# Reshaping a nanobody against a bacterial IGFBP N-terminal domain-containing protein

The target is a bacterial IGFBP N-terminal domain-containing protein: MICTTVREGQDCVFMTAQGCSYNEGSCLPIIDECKGCQRCAEFASGVYCTAAPDPSLKWKNGNCNMATHIKTATETQKQKLNPIKASKRR

The starting nanobody, numbered sequentially rather than by an antibody scheme: QVQLQESGGGLVQAGGSLRLSCVASGRISSDDLMVWFRQAPGKERKFVAAIVDDGTRYAESVKGRFTISRDNAKNTVHLQMNSLKPEDTAVYYCHSYNEYYLEHYWGKGTQVTVSS

This is the structural model for those sequences.
């Protein structure tokens, strides 16, 4: 269902006719560790991740596994974001 | 591809307990967000509980009664449901958003029926 709360216009599995069902009624904004990630998107209410509803949980025990900006291998990680695309869509 | 398989549903009297399990297999990480949703007849599917690693979140309607947990070794997520009420009657679905495939994966659901 399309979000009507903090990520207005985004399709979301947590959205209901009664409002967002996640946690206390909304997704949570990005944290500092997210800055630079291509999944960050600006909305009227703040900056949110387009993929994860709760960024702090993704970074709790190390790097978020969906991050596009982690530079352990510099620019190479961004170029290899999803090299095995169509063959794995089963 | 990711496969999710729920188990542990059934019929229980109000005040009783059930423990649901969701076994995840395929290309999955313990860092993936694992979520329990439920859908009562004629209602929308609603969030129940979520876990990433050992961090948890709960819907307000189940706080204090339900506990989500993860078996660190086995990609298995549990939902311990205590003090069950008739309004908890629903099909319970395990869900994962898989970052490798960029797709949502759902189990087939397990029926929980709470009689008064």
């Amino acid at each position: 269902m399309i979000c009507t709360t903090v990520r207005e216009g985004q399709d979301c599995v947590f959205m209901t006719a009664q409002g967002c069902s996640y946690n206390e009624g909304s997704c949570l904004p990005i944290i500092d560790e997210c800055k630079g990630c291509q999944r960050c998107a600006e909305f009227a209410s703040g900056v949110y991740c387009t993929a994860a509803p709760d960024p702090s949980l993704k970074w709790k025990n190390g790097n978020c596994n969906m991050a596009t900006h982690i530079k352990t291998a510099t620019e190479t990680q961004k170029q290899k974001l999803n090299p095995i695309k169509a063959s794995k869509r089963r | 591809q990711v496969q999710l398989q729920e188990s542990g549903g059934g019929l229980v009297q109000a005040g009783g307990s059930l423990r649901l399990s969701c076994v995840a297999s395929g290309r999955i990480s313990s860092d993936d967000l694992m979520v329990w949703f439920r859908q009562a007849p004629g209602k929308e599917r609603k969030f129940v509980a979520a876990i990433v690693d050992d961090g948890t979140r709960y819907a307000e309607s189940v706080k204090g009664r339900f506990t989500i947990s993860r078996d660190n070794a086995k990609n298995t997520v549990h939902l311990q449901m205590n003090s069950l009420k008739p309004e908890d009657t629903a099909v319970y679905y395990c869900h994962s958003y898989n970052e490798y495939y960029l797709e949502h994966y759902w189990g087939k659901g397990t029926q929980v029926t709470v009689s008064s």

Every structure and every change in binding here is a computed prediction, not a measurement.

## 1. R57Y and Y105G

The binder's Arg57, in CDR2, forms a salt bridge with target Asp54 and rests against target Leu57. Its Tyr105, in CDR3, has no lasting contact. The variant is predicted to bind less avidly than the starting design. It finds no reliable pose. Tyrosine cannot replace arginine's charge, which may be the problem, though glycine could also loosen CDR3.

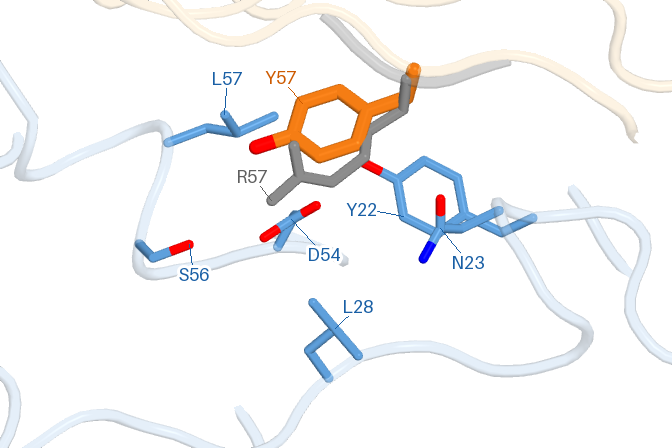
R57Y overlaid near target Asp54, Ser56 and Leu57, with the old side chain gray, the new one orange and target residues blue. In every panel, a dashed line is a polar contact in that particular model; the text counts only contacts that most of the models share.

## 2. G55A and E99S

In CDR2, Gly55 only grazes target Leu57 and Lys60. In CDR3, Glu99 hydrogen-bonds to target Asn65 and touches Met66. With these substitutions, the binder is predicted to outbind the starting design by a wide margin.

Ala55 now packs against Leu57 and Lys60, and Ser99 against the target's Ala51 and Met66. Snugger packing plausibly outweighs a lost salt bridge between binder Asp54 and target Lys60, though neither substitution can claim the credit alone. This becomes the working design.

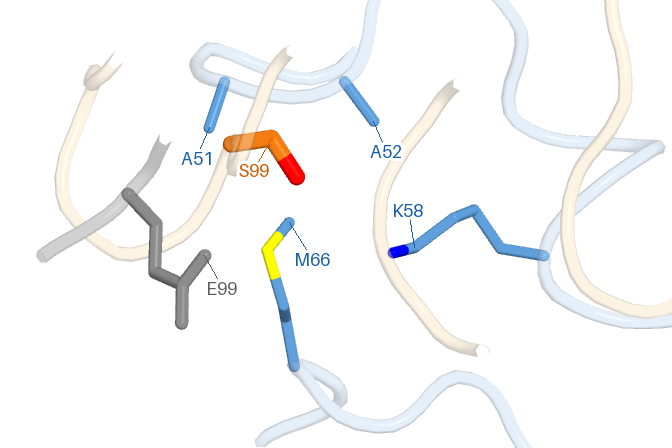
E99S overlaid near target Ala51, Lys58 and Met66.

## 3. R57E and S99D

Binder Arg57 pairs with target Asp54, hydrogen-bonds to Ser56 and touches Leu28 and Leu57. Binder Ser99 lies against target Ala51 and Met66. The predicted result is a major setback, with no dependable pose. Putting a negative glutamate opposite the target's aspartate probably turns attraction into repulsion, while the role of S99D is unresolved.

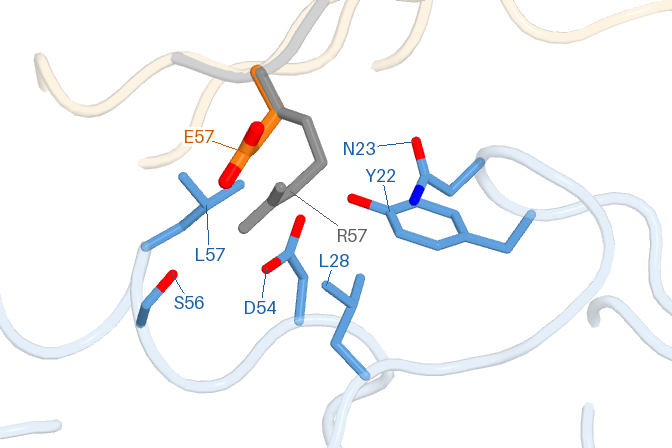
R57E overlaid near target Leu28, Asp54 and Ser56.

## 4. D54W and R57M

The binder's own Asp54 hydrogen-bonds to target Asn61, while its Arg57 holds target Asp54 and Ser56. The prediction: a much worse binder. Again no pose is convincing. Methionine has length but no charge, and tryptophan puts bulk where a small polar group was, so either could be responsible.

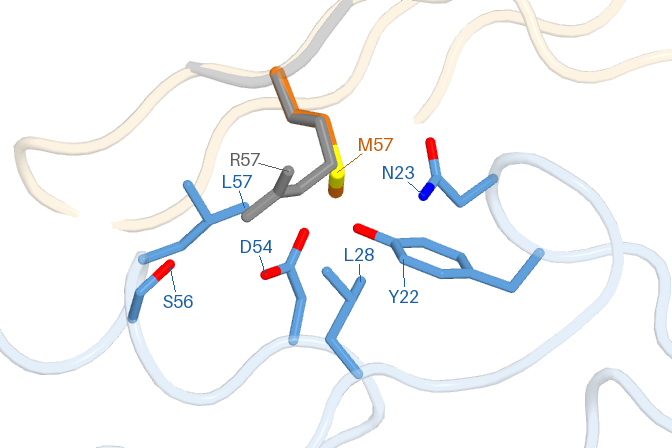
R57M overlaid near target Asp54, Ser56 and Leu57.

## 5. L33V and D53M

Leu33, in CDR1, sits against target Tyr22 and Pro53. Asp53, in CDR2, hydrogen-bonds to target Asn61. This pair is predicted to impair binding.

The pose shifts, Val33 only brushes target Lys58, and Met53 touches Asn61 without a hydrogen bond. Valine may be too short to reach the two target rings, and methionine is a poor partner for an amide.

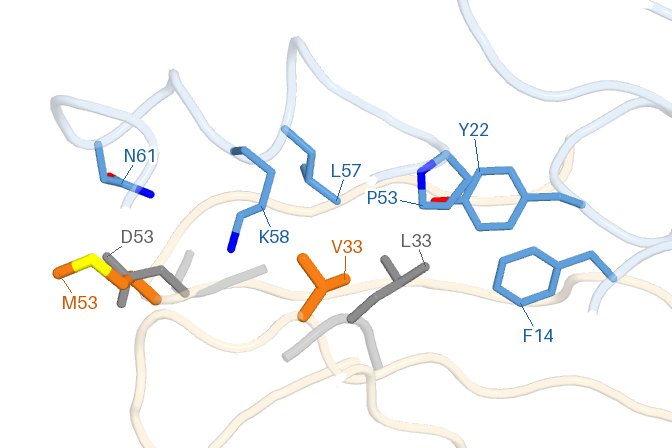
L33V and D53M near target Tyr22, Pro53, Lys58 and Asn61.

## 6. N98S and Y100A

Both substitutions fall in CDR3, where Asn98 has no steady partner and Tyr100 leans on target Met66. Versus the working design, this variant is predicted to be the stronger binder, and it takes over.

Neither new side chain holds a target contact. Binder Tyr97 gains target Ala51 and binder His104 gains Phe14, while binder Ala55 loses Leu57. Smaller residues may let the loop settle, but the preceding variant shows the same contact changes, so these alone don't explain the gain.

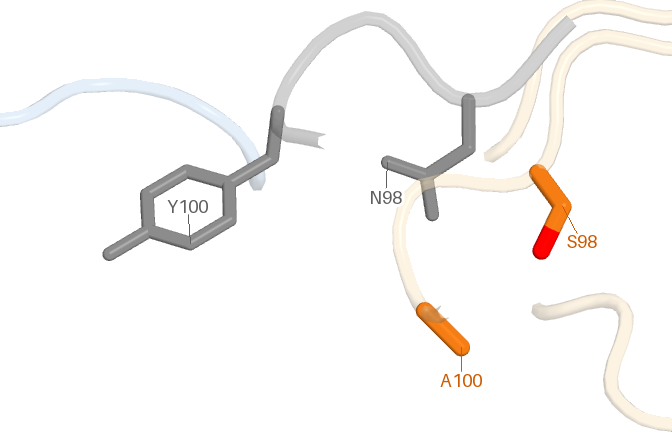
N98S and Y100A in overlay, with no target residue close enough to draw.

## 7. V52D and A100Y

Val52, in CDR2, packs against target Leu57 and Lys58, while binder Ala100 has no stable contact. The variant is predicted to bind far less avidly than the working design.

Asp52 does form a salt bridge with Lys58, but burying a charge beside leucine may cost more than the bridge returns. Tyr100 finds no partner, and framework Phe47 loses its backbone hydrogen bond to target Ser21.

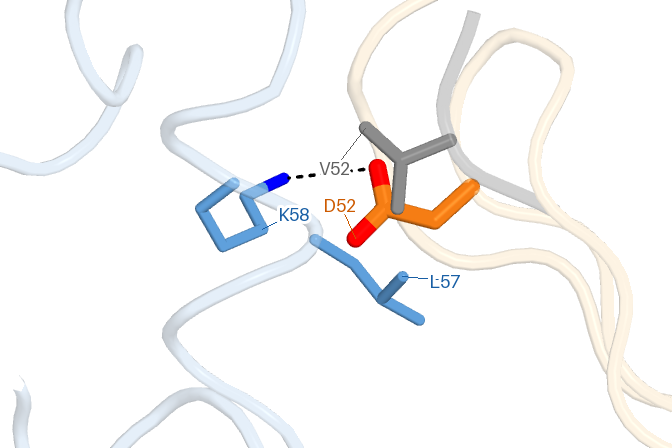
V52D near target Leu57 and Lys58.

## 8. V52D and H104G

Binder Val52 covers target Leu57 and Lys58, and His104, in CDR3, rests on target Val13 and Phe14. With both substitutions, the binder is expected to underperform the working design badly. No trustworthy pose emerges, perhaps because two separate hydrophobic patches lose their partners at once.

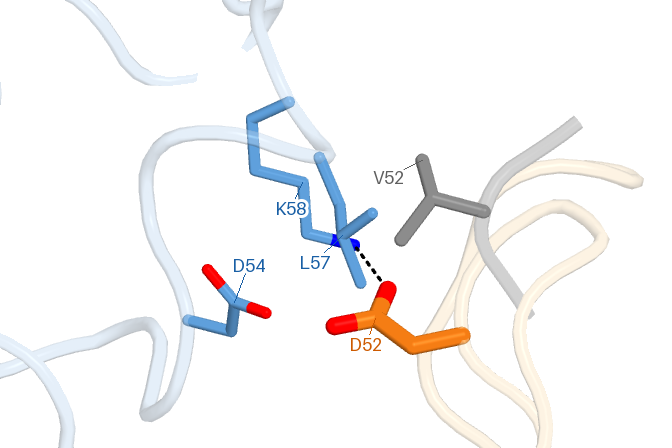
V52D near target Asp54, Leu57 and Lys58.

## 9. D32A and H104M

Asp32, in CDR1, hydrogen-bonds to target Asn65, and binder His104 touches target Val13 and Phe14. In summary, the prediction is a large setback.

Ala32 loses its contact, although binder Asp31 picks up the bond to Asn65. Met104 keeps only Val13, and binder Tyr97 trades target Ala51 and Met66 for Phe14. A flat ring may suit position 104 better than a flexible chain.

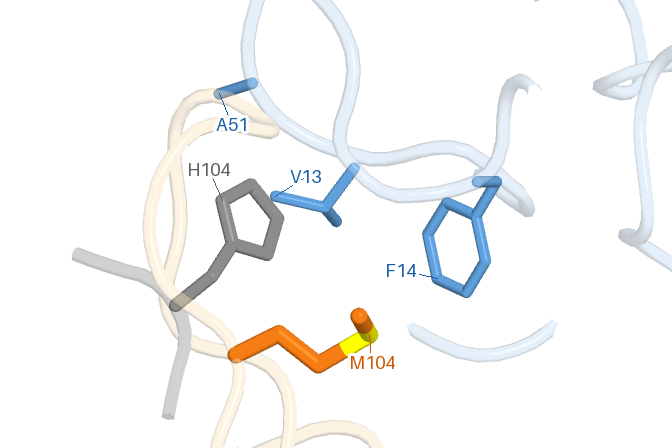
H104M near target Val13, Phe14 and Ala51.

## 10. A100Y and H104G

Binder Ala100 stands clear of the target, whereas His104 meets target Val13 and Phe14. The computed outcome: a worse binder.

Neither replacement makes a lasting contact. The framework's Val35 and Phe37 take up target Phe14 and Val13, but its contacts with Gln18 and Ser21 disappear. That seems poor compensation for the missing histidine ring.

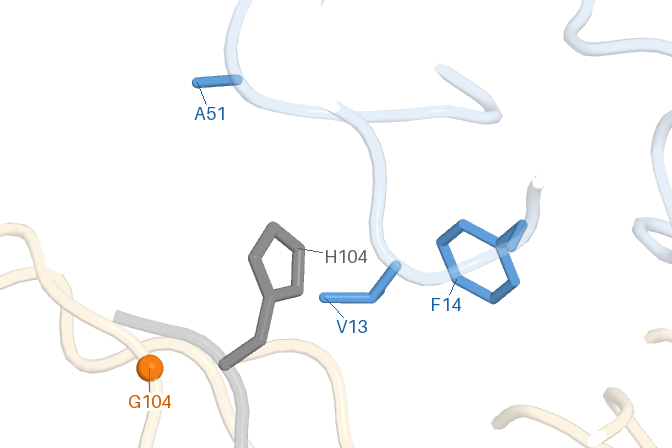
H104G near target Val13, Phe14 and Ala51.

## 11. R57K and Y97M

Binder Arg57 engages target Leu28, Asp54 and Ser56. Tyr97, in CDR3, lies against target Ala51 and Met66. This pair is predicted to weaken binding sharply.

Lys57 keeps the salt bridge and touches target Leu57, but loses Ser56 and Leu28. Met97 retains only Met66. Positive charge alone may not replace arginine's broad hydrogen-bonding tip, though losing the tyrosine ring could matter as much.

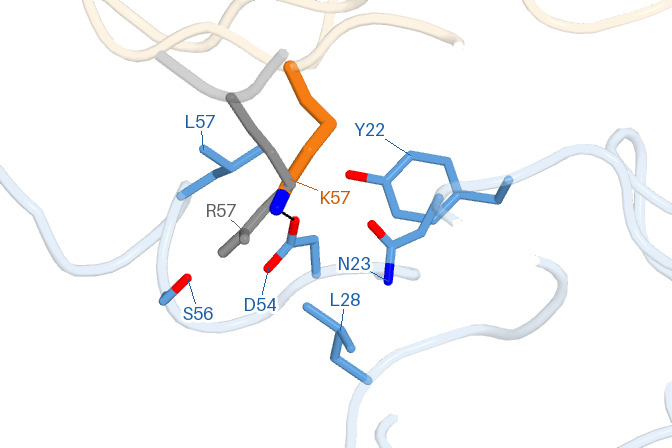
R57K near target Leu28, Asp54, Ser56 and Leu57.

## 12. I28T and V52D

Ile28, in CDR1, has no regular target contact, while binder Val52 sits on target Leu57 and Lys58. Versus the working design, this is expected to be a far weaker binder, and its pose is uncertain. Asp52 has now fared poorly with three different companion substitutions, making it the likelier cause.

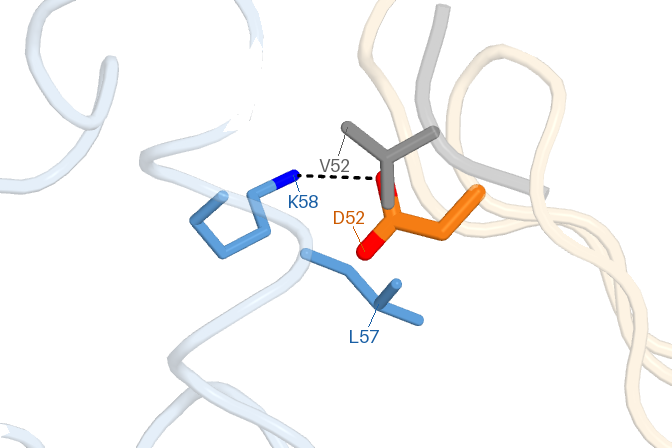
V52D beside target Leu57 and Lys58.

## 13. D53S and A55V

Binder Asp53 now just skims target Asn61, and binder Ala55 touches target Lys60. The variant is predicted to bind about as well as the working design, which stays in place.

Ser53 hydrogen-bonds to Asn61, and Val55 reaches target Leu57 as well as Lys60. These modest side chains appear to fit, but the added contacts bring no clear predicted gain.

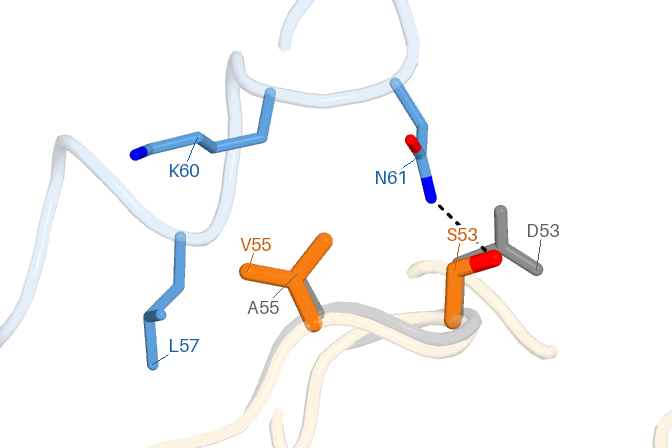
D53S and A55V near target Leu57, Lys60 and Asn61.

## 14. A55Y and H104G

Binder Ala55 abuts target Lys60, and binder His104 covers target Val13 and Phe14. With these substitutions, the binder is expected to fall far behind the working design.

Tyr55 still touches only Lys60 despite its bulk. Gly104 loses both partners, and the framework rearranges as in variant 10. Removing the histidine is again a plausible cause, possibly compounded by crowding at position 55.

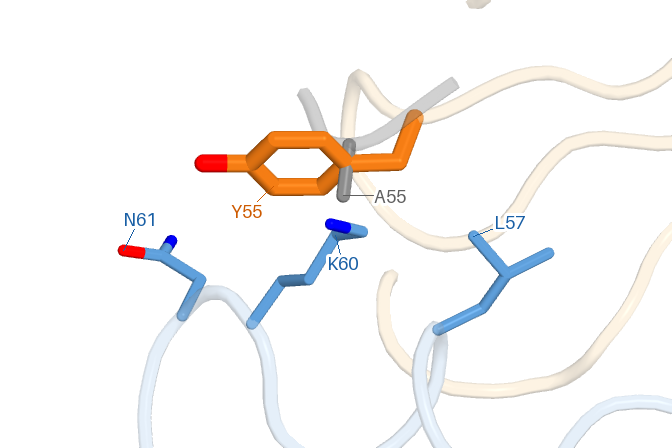
A55Y near target Leu57, Lys60 and Asn61.

## 15. D31K and D32F

In CDR1, Asp31 makes a backbone hydrogen bond to target Lys58 and touches Asn65, to which binder Asp32 hydrogen-bonds. The predicted verdict is a severe setback, with no reliable pose. Removing two acids and adding a lysine probably suits this lysine-rich stretch of the target poorly.

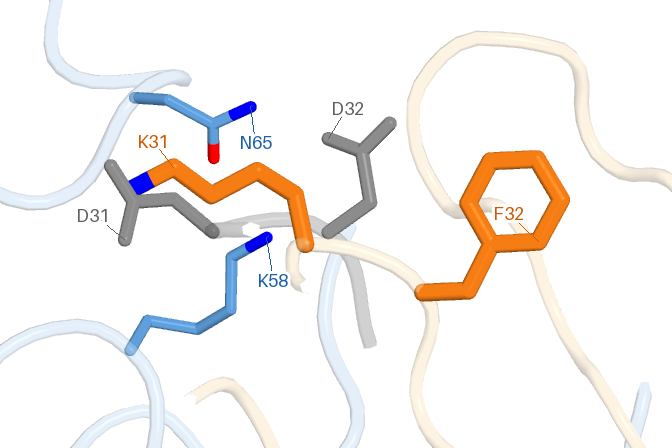
D31K and D32F near target Lys58 and Asn65.

## 16. V52Y and S99D

Binder Val52 packs against target Leu57 and Lys58, while binder Ser99 hydrogen-bonds to target Asn65 and touches Met66. The prediction: a better binder, which becomes the working design.

The pose shifts. Tyr52 keeps both packing partners and adds a hydrogen bond to Lys58, while Asp99 forms a salt bridge with that lysine and touches target Ala51. Binder Asp54 regains its bridge to target Lys60, although CDR1 gives up some polar contacts. The two substitutions may cooperate around Lys58, which suggests that R57E was the main trouble in variant 3.

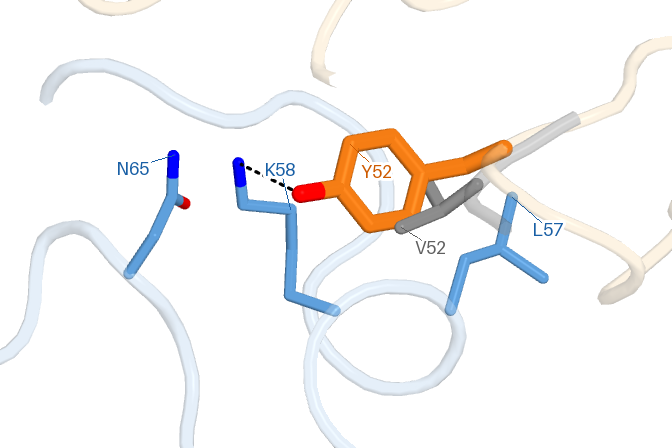
V52Y near target Leu57, Lys58 and Asn65.

## What this target wants

The best design is variant 16, carrying V52Y, G55A, N98S, E99D and Y100A. It is predicted to bind far better than the start, with a confidently modelled interface.

Its sequence: QVQLQESGGGLVQAGGSLRLSCVASGRISSDDLMVWFRQAPGKERKFVAAIYDDATRYAESVKGRFTISRDNAKNTVHLQMNSLKPEDTAVYYCHSYSDAYLEHYWGKGTQVTVSS

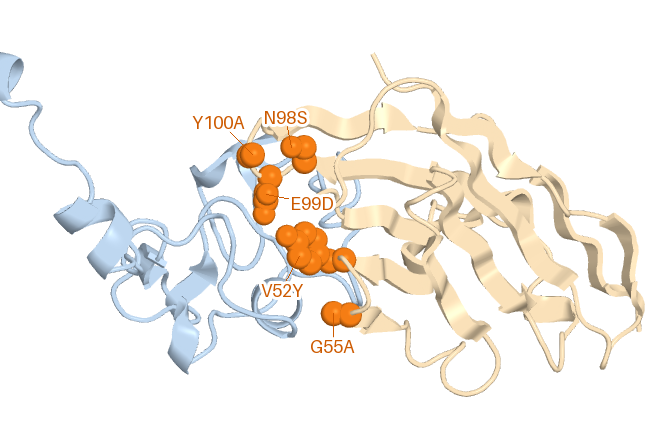
The final complex, with the target pale blue, the binder pale orange and side chains that differ from the start as orange spheres.

The predictions favor a CDR2 fitted to the target's short helix: tyrosine at 52 against Leu57 and Lys58, a small nonpolar residue at 55, and arginine at 57 facing target Asp54 and Ser56. Around it they favor polar partners, with binder Asp99 and Asp54 meeting target Lys58 and Lys60, and binder Asp31 and Asp53 meeting target Asn65 and Asn61.

The target's Val13, Phe14, Tyr22 and Pro53 appear to want rings and hydrophobic bulk, supplied by the binder's Leu33, Phe37, Phe47, Tyr97 and His104. Small residues seem to suit binder positions 98 and 100.

The predictions argue against aspartate at 52, replacing Arg57 or His104, and stripping the acids from CDR1. Since every substitution is tested in a pair, these preferences remain inferences, best supported where a pattern repeats.